# Designing an antibody Fv against a TnsD family protein

The target was a TnsD family Tn7-like transposition protein from Enterobacteriaceae.

Target sequence (its residues carry no prefix below): SLPTKINIFTELLIKSMAVRGFSLASIAEKNSLSEGAVSSVISSCYGLCSWRKKCKKDSLRRRHKQKILRFIHNQSVSITRKLVKESCYASFYWLNKHECDWLNSCLPKTIRCYKNKRVDWSERDIISSSLINDVLSQGQYSMSLTSLDALLGGHGWLLKYRDKLPMTMILLRKMELIK

Starting Fv (heavy chain H: and light chain L:, each numbered sequentially): VH: EVQLVQSGAEVKKPGASVKVSCKASGYNFFIYGHYWVRQAPGQGLEWIGEINLFFGVINFNEKFKSRATLTVDTSTSTAYLELSSLRSEDTAVYYCARDGRYSYWGQGTLVTVSS VL: DIQMTQSPSSLSASVGDRVTITCKASQNVNKYLAWFQQKPGKAPKGLIYSADKLESGVPSRFSGSGSGTDFTLTISSLQPEDFATYYCQQSYGGLSTFGQGTKVEIK

Modelled complex:
């Protein structure tokens, strides 16, 4: 085989990015290499190719779910399946293919009961952390814990359900509102 | 524009039930809780209860717990209060309100309970 | 069951006066306290949330303070449109209670 001209530092960066699930195109661009050269380095590590693809898929899953949930939160009108499909086309089709049950569960349905339904806390954690991230992105670092709770209509519930909201708790610690 | 529009005035006999609707617009109905308050003529505000789908909570003032039902219809963005076994002292204006950092109130629904 | 005691039940004041209304909770409600204004025949209007945060569009002459059990609504310079009944509401833990109201009248 022809010798590669990739130094050890560049090789380690490629492998590090692959472990984190970056695309071949992104790794190649960052390192000023062809995708073929990057693929060759990744293939030299047992199991790294399949690991990168799994992490990339997991990352895409998270991003697509976040896009749908943020769209739903930000709407001022009743949500329909058609509206979501038209407004979030790429995410809708990806999720319909890979997470159909989840996608169907987050679209509007009729609820006529006075008793609590079982709550999907993973979904609630994504929503609450997304809303708090929006506050951070707007530079509102001085908001109190009670003001953030109120943002979600909570009455001490953000902390009451903290064990169910790990992503949200990470952000609250980042904002220094909890230990 | 956030708006809460309630159903019209009701006249009921003692022992009957009433169901007041509250149609919401201008916001994501799912995220916010909705609560109900009544005000008898010449009296103060009395909290009845709240339904919050985001946190999965339904709470009632103990006074109303046996007679009040709170429901929502997310497809029409409408909240409902049903109060059963009505008495003359249930005569009041009934308000719905959106919970959250800013409060928004419906226009009120007069329920009159008389023989 | 948390009781809210509002003081005074009524007061008379002139335009330009500083007005202070207090609310005392029977238990610690942290900062889960809101203030509302109500004029005859109208729905209540929110003024203050989280004890001391001004709602959007509310004039800056309104302010709230307090935490725990003792809360205050202050109107720094009373205006003609401020003659109304004021209510506090605690909502800590999701079981809410209103104070009995304070009627602010023209002297």
């Amino acid at each position: 085989s022809l010798p590669t001209k990739i130094n050890i530092f560049t090789e380690l960066l490629i492998k590090s990015m692959a472990v984190r699930g970056f695309s071949l195109a992104s790794i190649a661009e960052k390192n000023s290499l062809s995708e073929g050269a990057v693929s060759s380095v990744i293939s030299s590590c047992y199991g790294l190719c399949s690991w990168r693809k799994k992490c990339k898929k997991d990352s895409l899953r998270r991003r697509h779910k976040q896009k749908i949930l943020r769209f739903i939160h930000n709407q001022s009108v009743s949500i329909t399946r058609k509206l979501v499909k038209e407004s979030c086309y790429a995410s809708f089709y990806w999720l319909n293919k890979h997470e159909c049950d989840w996608l169907n569960s987050c679209l509007p349905k009729t609820i006529r009961c006075y008793k609590n339904k079982r709550v999907d806390w993973s979904e609630r954690d994504i929503i609450s952390s997304s809303l708090i991230n929006d506050v951070l992105s707007q530079g509102q670092y001085s908001m109190s814990l009670t003001s953030l709770d109120a943002l979600l209509g909570g009455h001490g519930w953000l902390l009451k359900y903290r064990d169910k909201l790990p992503m949200t708790m990470i952000l609250l610690r980042k904002m220094e509102l909890i230990k | 524009e956030v708006q809460l529009v309630q159903s019209g005035a009701e006249v009921k006999k003692p022992g009957a039930s009433v169901k007041v609707s509250c149609k919401a617009s201008g916001y994501n109905f799912f995220i916010y809780g909705h609560y109900w308050v009544r005000q008898a003529p010449g009296q103060g505000l009395e909290w009845i209860g709240e339904i919050n789908l985001f946190f999965g909570v339904i709470n009632f003032n103990e006074k109303f717990k046996s007679r009040a039902t709170l429901t929502v219809d997310t497809s029409t963005s409408t909240a409902y209060l049903e109060l059963s076994s009505l008495r003359s002292e249930d005569t009041a204006v009934y308000y719905c309100a959106r919970d959250g950092r800013y409060s928004y109130w419906g226009q009120g629904t007069l329920v009159t309970v008389s023989s | 069951d948390i009781q809210m005691t509002q003081s005074p039940s009524s007061l008379s004041a002139s335009v330009g006066d500083r007005v202070t209304i207090t609310c005392k909770a029977s238990q610690n409600v942290n900062k889960y306290l809101a203030w509302f204004q109500q004029k005859p025949g109208k729905a209540p209007k929110g003024l203050i949330y989280s004890a001391d945060k001004l709602e959007s569009g509310v004039p800056s002459r309104f302010s709230g303070s307090g935490s725990g059990t003792d809360f205050t609504l202050t109107i720094s310079s009373l205006q003609p449109e401020d003659f109304a009944t004021y209510y506090c509401q605690q909502s800590y833990g999701g079981l809410s209670t209103f104070g009995q109201g304070t009627k602010v009248e023209i002297k």

All structures and binding effects described here were computed, not measured.

1. The first candidate carried H:F55L, and predicted binding was greatly reduced. In the starting design, this CDR-H2 phenylalanine nestled among the target's W121, L152, G154, W157 and Y161. Leucine is also hydrophobic, but it is smaller and lacks a flat ring, so it probably could not fill this aromatic pocket as well. The candidate could not be placed reliably on the target, and the starting design was kept.

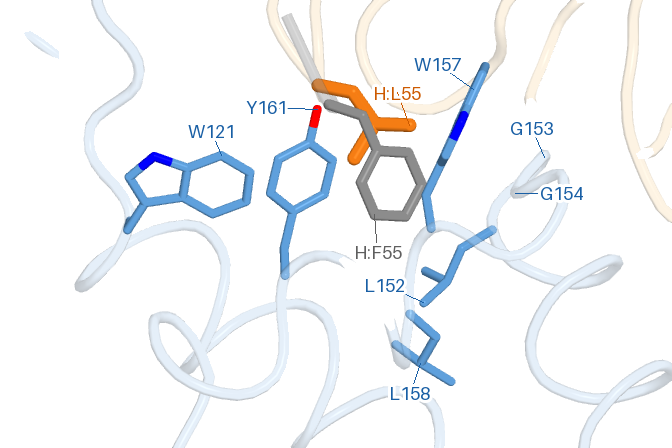
H:F55L overlaid on the earlier pose near W121, W157 and Y161, with the old side chain in gray, the new one in orange and target residues in blue. In every panel, a dashed line is a polar contact in that particular model; some don't hold up in repeat predictions, and the text doesn't count them.

2. With H:F55L/H:D99Q/L:Y32L, predicted affinity fell far below that of the starting design, which stayed in place. H:D99 in CDR-H3 had hydrogen-bonded to H155. L:Y32 in CDR-L1 had rested against T146, D149, H155 and G156, bonding to D149 and the G156 backbone with a polar reach that leucine lacks. No dependable pose emerged. Since H:F55L had been very damaging alone, this candidate said little about the other replacements.

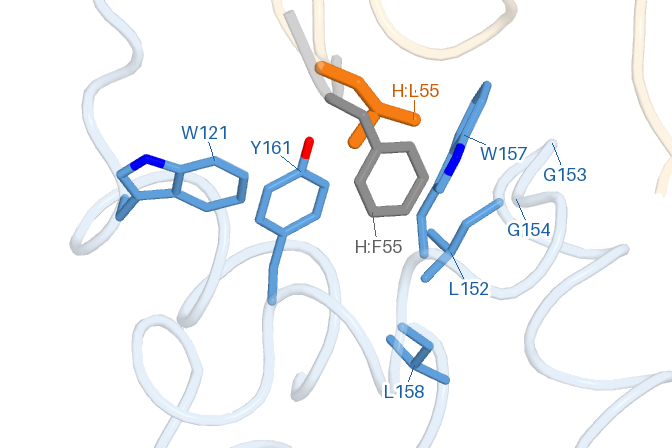
H:F55L superimposed on the earlier pose, among target residues including W121, L152, W157 and Y161.

3. Next came H:D99N/L:K53R, which improved predicted binding. Asparagine kept the hydrogen bond to H155, settled against G153 and bonded to its backbone, plausibly because an amide can donate a hydrogen bond where a charged aspartate cannot. In CDR-L2, the lysine had only grazed S144 and S147, whereas arginine bonded to the S142 backbone and lay against M143. Elsewhere, H:I31, H:E50 and L:Y49 gained contact with L152, H155 and S147 respectively, while H:R101 lost A150. Either replacement could have driven the gain, and both were carried forward in the best design so far.

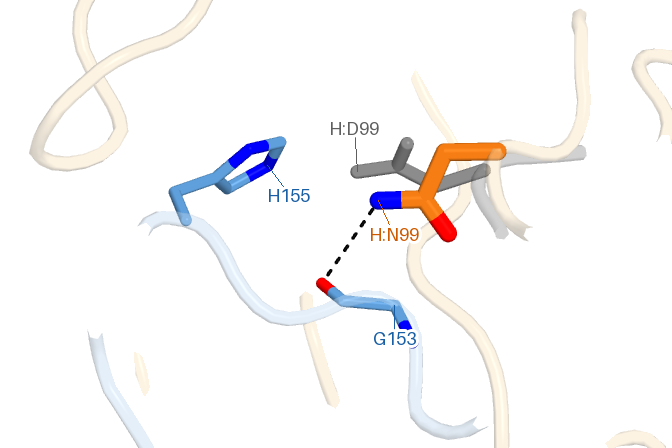
H:D99N beside G153 and H155, with the old binder overlaid on the new pose.

4. Under H:V57P/H:I58E/H:N99S, predicted affinity dropped sharply. H:V57 in CDR-H2 had leaned on W157, which proline only brushed, and the shorter serine at H:99 lost the bonds to G153 and H155. Glutamate at H:58 did find a hydrogen bond to N116. However, the whole pose shifted: H:L53 lost its backbone bond to R124, and H:I31 and H:F54 left L152. The new contacts, including those of H:I31 with I127 and L131, apparently did not compensate, and the candidate was dropped.

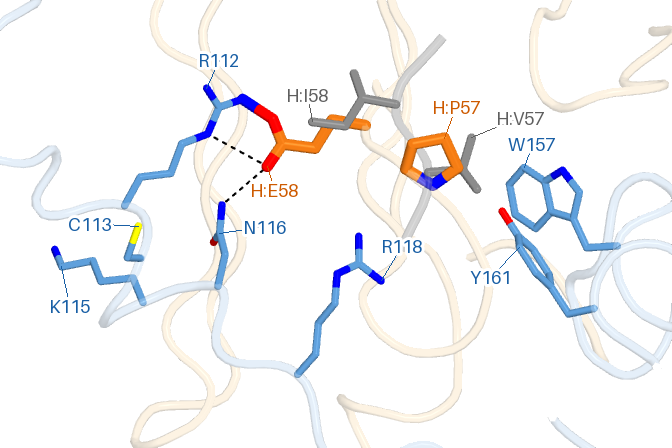
H:V57P and H:I58E with nearby target residues including K115, N116, R118 and W157.

5. The combination H:I58Y/L:S50I/L:G94N reduced predicted binding. Tyrosine at H:58 settled against Y114 and isoleucine at L:50 against S147, both firmer contacts than before, while asparagine in CDR-L3 only skimmed W157 and K160. L:Y32 and L:G93 also gained contacts, but H:N52 and H:N99 lost their bonds to the G153 backbone and H:F55 lost touch with G154. Extra packing at the edges may have come at the expense of the central fit. None of the replacements was kept.

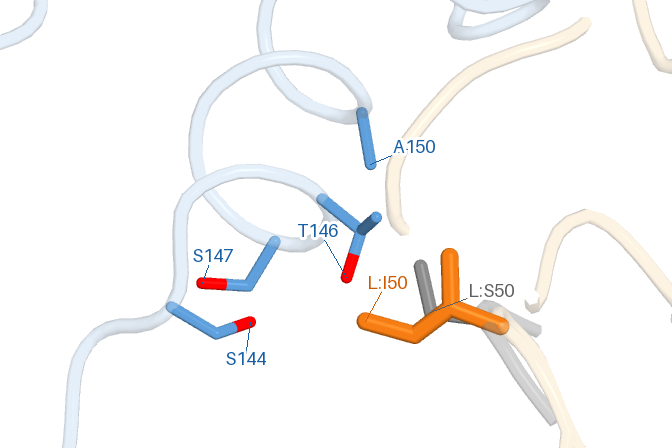
L:S50I next to S144, T146, S147 and A150.

6. Pairing H:F55M/H:I58E lowered predicted affinity steeply and left the best design so far unchanged. H:I58 had made only glancing contact with C113, Y114 and K115, whereas H:F55 had filled the aromatic pocket. Methionine is flexible and, like leucine, offers no ring to the surrounding tryptophans and tyrosine. That made it a likely culprit, although H:I58E had also appeared in candidate 4 and the pose was too uncertain to separate their effects.

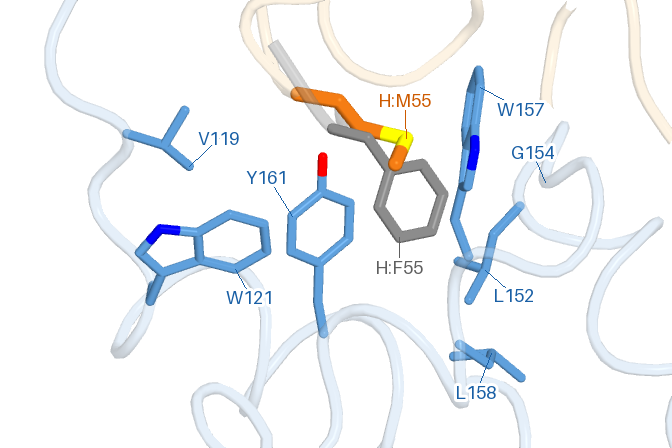
H:F55M overlaid on the earlier pose near W121, L152, W157, L158 and Y161.

7. For H:E50D/H:N99K/L:S91A, predicted binding was much reduced. All of the original residues, from CDR-H2, CDR-H3 and CDR-L3, had hydrogen-bonded to H155. Aspartate shortened the acidic side chain, lysine introduced a long, positively charged one, and alanine removed a hydroxyl. Together they probably dismantled the polar cradle around the histidine, though no trustworthy pose was available to confirm it. The candidate was set aside.

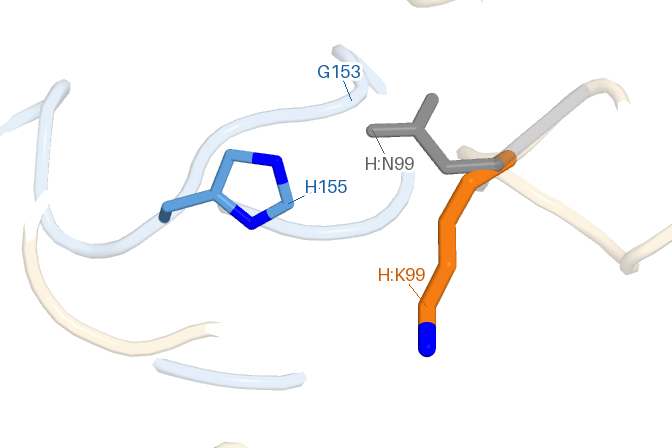
H:N99K superimposed on the earlier pose beside G153 and H155.

8. Predicted affinity fell a long way with H:Y32R/H:G56A/L:S91L. H:Y32 in CDR-H1 had lightly touched L151, L152 and G153, an uncharged patch with little to offer arginine, and H:G56 had just reached V119. Leucine at L:91 put nonpolar bulk where a small serine had bonded to H155. Any of these could have hurt, and with the binder's position unresolved, none could be singled out. All were discarded.

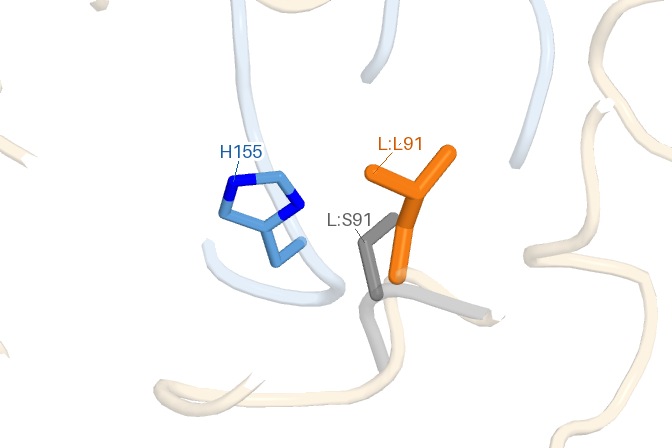
L:S91L overlaid on the earlier pose next to H155.

9. Introducing H:F30M/H:F54I/L:G94L reduced predicted binding severely, so the best design so far stood. H:F30 had lain against R124, and H:F54 against R124, I127 and L152, with its backbone bonded to R124. Aromatic rings can cover both an arginine and neighboring hydrophobic side chains, so losing them may have loosened this patch. Leucine also added bulk at L:94, where glycine had sat near H155 and W157. The model gave no clear placement to test these ideas.

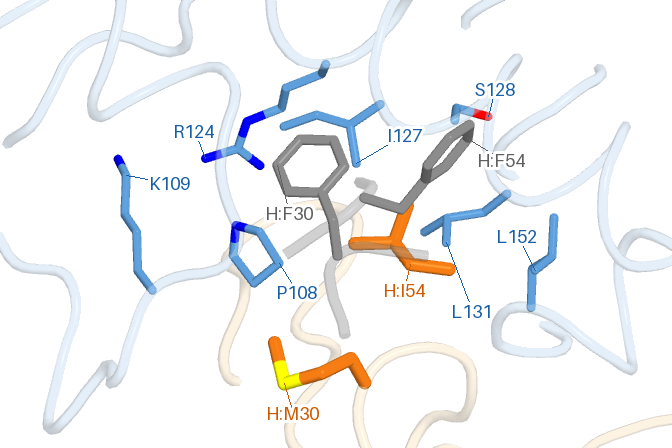
H:F30M and H:F54I with target residues including R124, I127, S128 and L152.

10. With H:Y32V/L:L33F/L:Y92N, predicted affinity rose. The replaced positions' own contacts did not explain why: valine only grazed L151 and L152, L:33 had no lasting target contact before or after, and L:92 stayed at the fringe of H155. Elsewhere, H:N52 gained a bond to the L152 backbone, H:F54 reached S128 and H:F55 reached L158. Meanwhile H:I31 lost L152, H:F55 lost G154 and H:N99 lost its bond to G153. The replacements may have acted indirectly by reseating the loops, and together they became part of the best design so far.

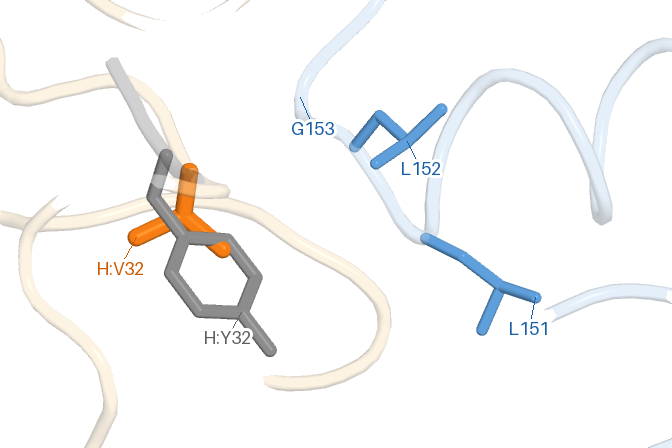
H:Y32V beside L151, L152 and G153.

11. The single replacement L:S50P improved predicted binding. Serine in CDR-L2 had only brushed T146, S147 and A150, while proline sat snugly against T146 and S147. H:I31 also gained contact with H73, and H:F55 recovered G154. Isoleucine had reached S147 in candidate 5 without an overall gain, though other replacements clouded that comparison. Proline's compact, rigid ring may have suited this surface while steadying the loop, and it was carried forward.

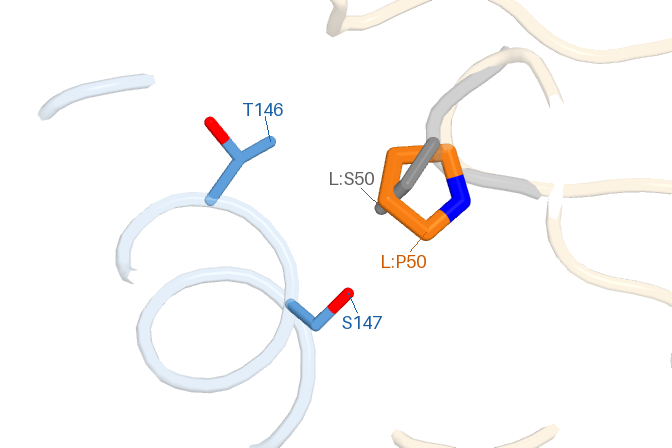
L:S50P next to T146 and S147, with the old binder overlaid on the new pose.

12. After H:N59T/L:Y49H, predicted binding was essentially unchanged. The light-chain framework histidine rested on A150 just as tyrosine had, suggesting that either ring could serve. Threonine in CDR-H2 gave up only a faint contact with W157, and H:I31 slipped away from H73. With no clear gain, neither replacement was adopted.

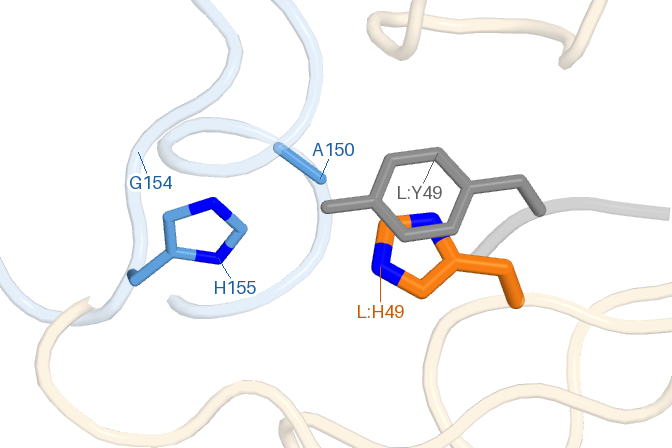
L:Y49H near A150, G154 and H155.

13. Predicted affinity fell with H:N28Y/H:I58S. Asparagine in CDR-H1 had lain against H73, whereas the larger tyrosine contacted I72 and bonded to the C106 backbone. Serine at H:58 merely traded a light touch on Y114 for one on K115. Although H:S75 gained T110, H:I31 also left H73. That last loss had been tolerated in candidate 12, so losing H:N28's contact as well may have mattered. The candidate was not kept.

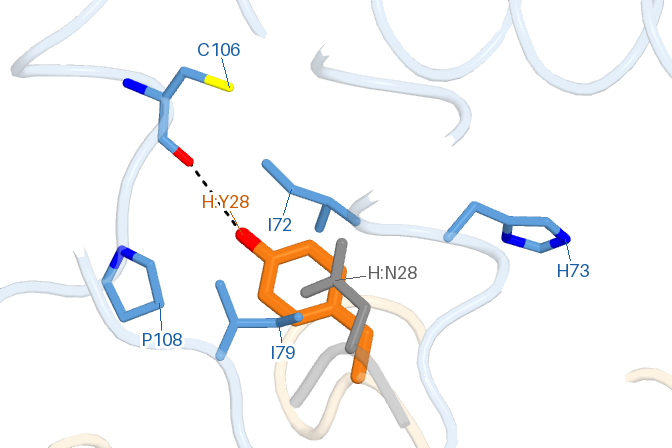
H:N28Y among I72, H73, I79, C106 and P108.

14. The pair L:P50D/L:S91Y greatly reduced predicted binding and was discarded. Aspartate put a charge where proline had fitted against T146 and S147, and tyrosine placed a large ring where serine had bonded to H155. No reliable pose was found, so the blame could not be divided. Still, every candidate that replaced L:S91 had fared very poorly, always alongside other replacements.

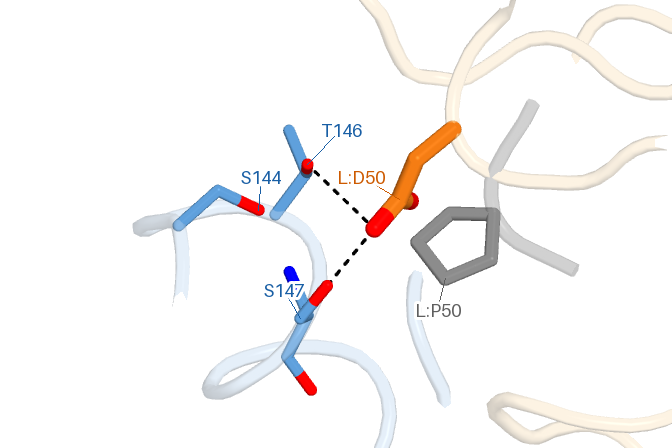
L:P50D near S144, T146 and S147.

The best design overall was candidate 11, carrying H:Y32V/H:D99N/L:L33F/L:S50P/L:K53R/L:Y92N. Its predicted binding was far better than the starting design's, and its interface was modelled with confidence.

Final sequence: VH: EVQLVQSGAEVKKPGASVKVSCKASGYNFFIVGHYWVRQAPGQGLEWIGEINLFFGVINFNEKFKSRATLTVDTSTSTAYLELSSLRSEDTAVYYCARNGRYSYWGQGTLVTVSS VL: DIQMTQSPSSLSASVGDRVTITCKASQNVNKYFAWFQQKPGKAPKGLIYPADRLESGVPSRFSGSGSGTDFTLTISSLQPEDFATYYCQQSNGGLSTFGQGTKVEIK

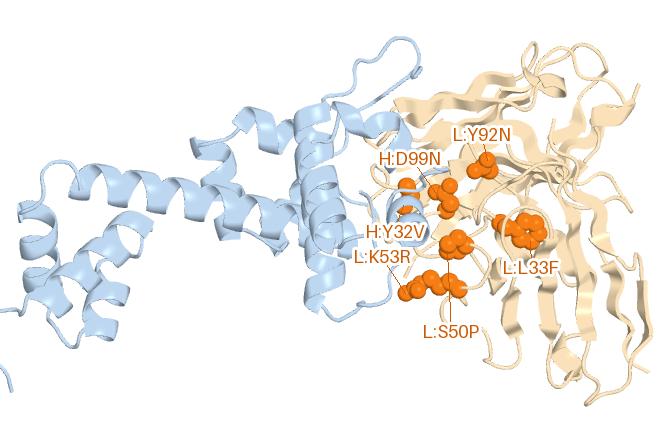
The final complex, with the target in pale blue, the binder in pale orange and side chains that differ from the start as orange spheres.

The predictions favor a binder that combines aromatic packing with a close polar fit around H155. The clearest preference is for phenylalanine at H:55, in the pocket formed by W121, L152, G154, W157, L158 and Y161. H:F54 covers R124, I127, S128 and L152, and H:V57 leans on W157. H155 takes hydrogen bonds from glutamate at H:50, a small serine at L:91 and the backbone of L:G93. Beside it, L:Y32 supplies a ring and bonds to D149 and G156, while H:N52 bonds to the L152 and G153 backbone.

Around that core, the predictions favor a compact proline at L:50 against T146 and S147, asparagine at H:99 against G153, and H:N28 and H:I31 against H73. They argue against a nonaromatic residue at H:55 and, less directly, against removing the H:F54 ring or changing the size or charge of H155's partners. New peripheral contacts did not pay off in candidates that also loosened the grip on the target's L152–W157 stretch.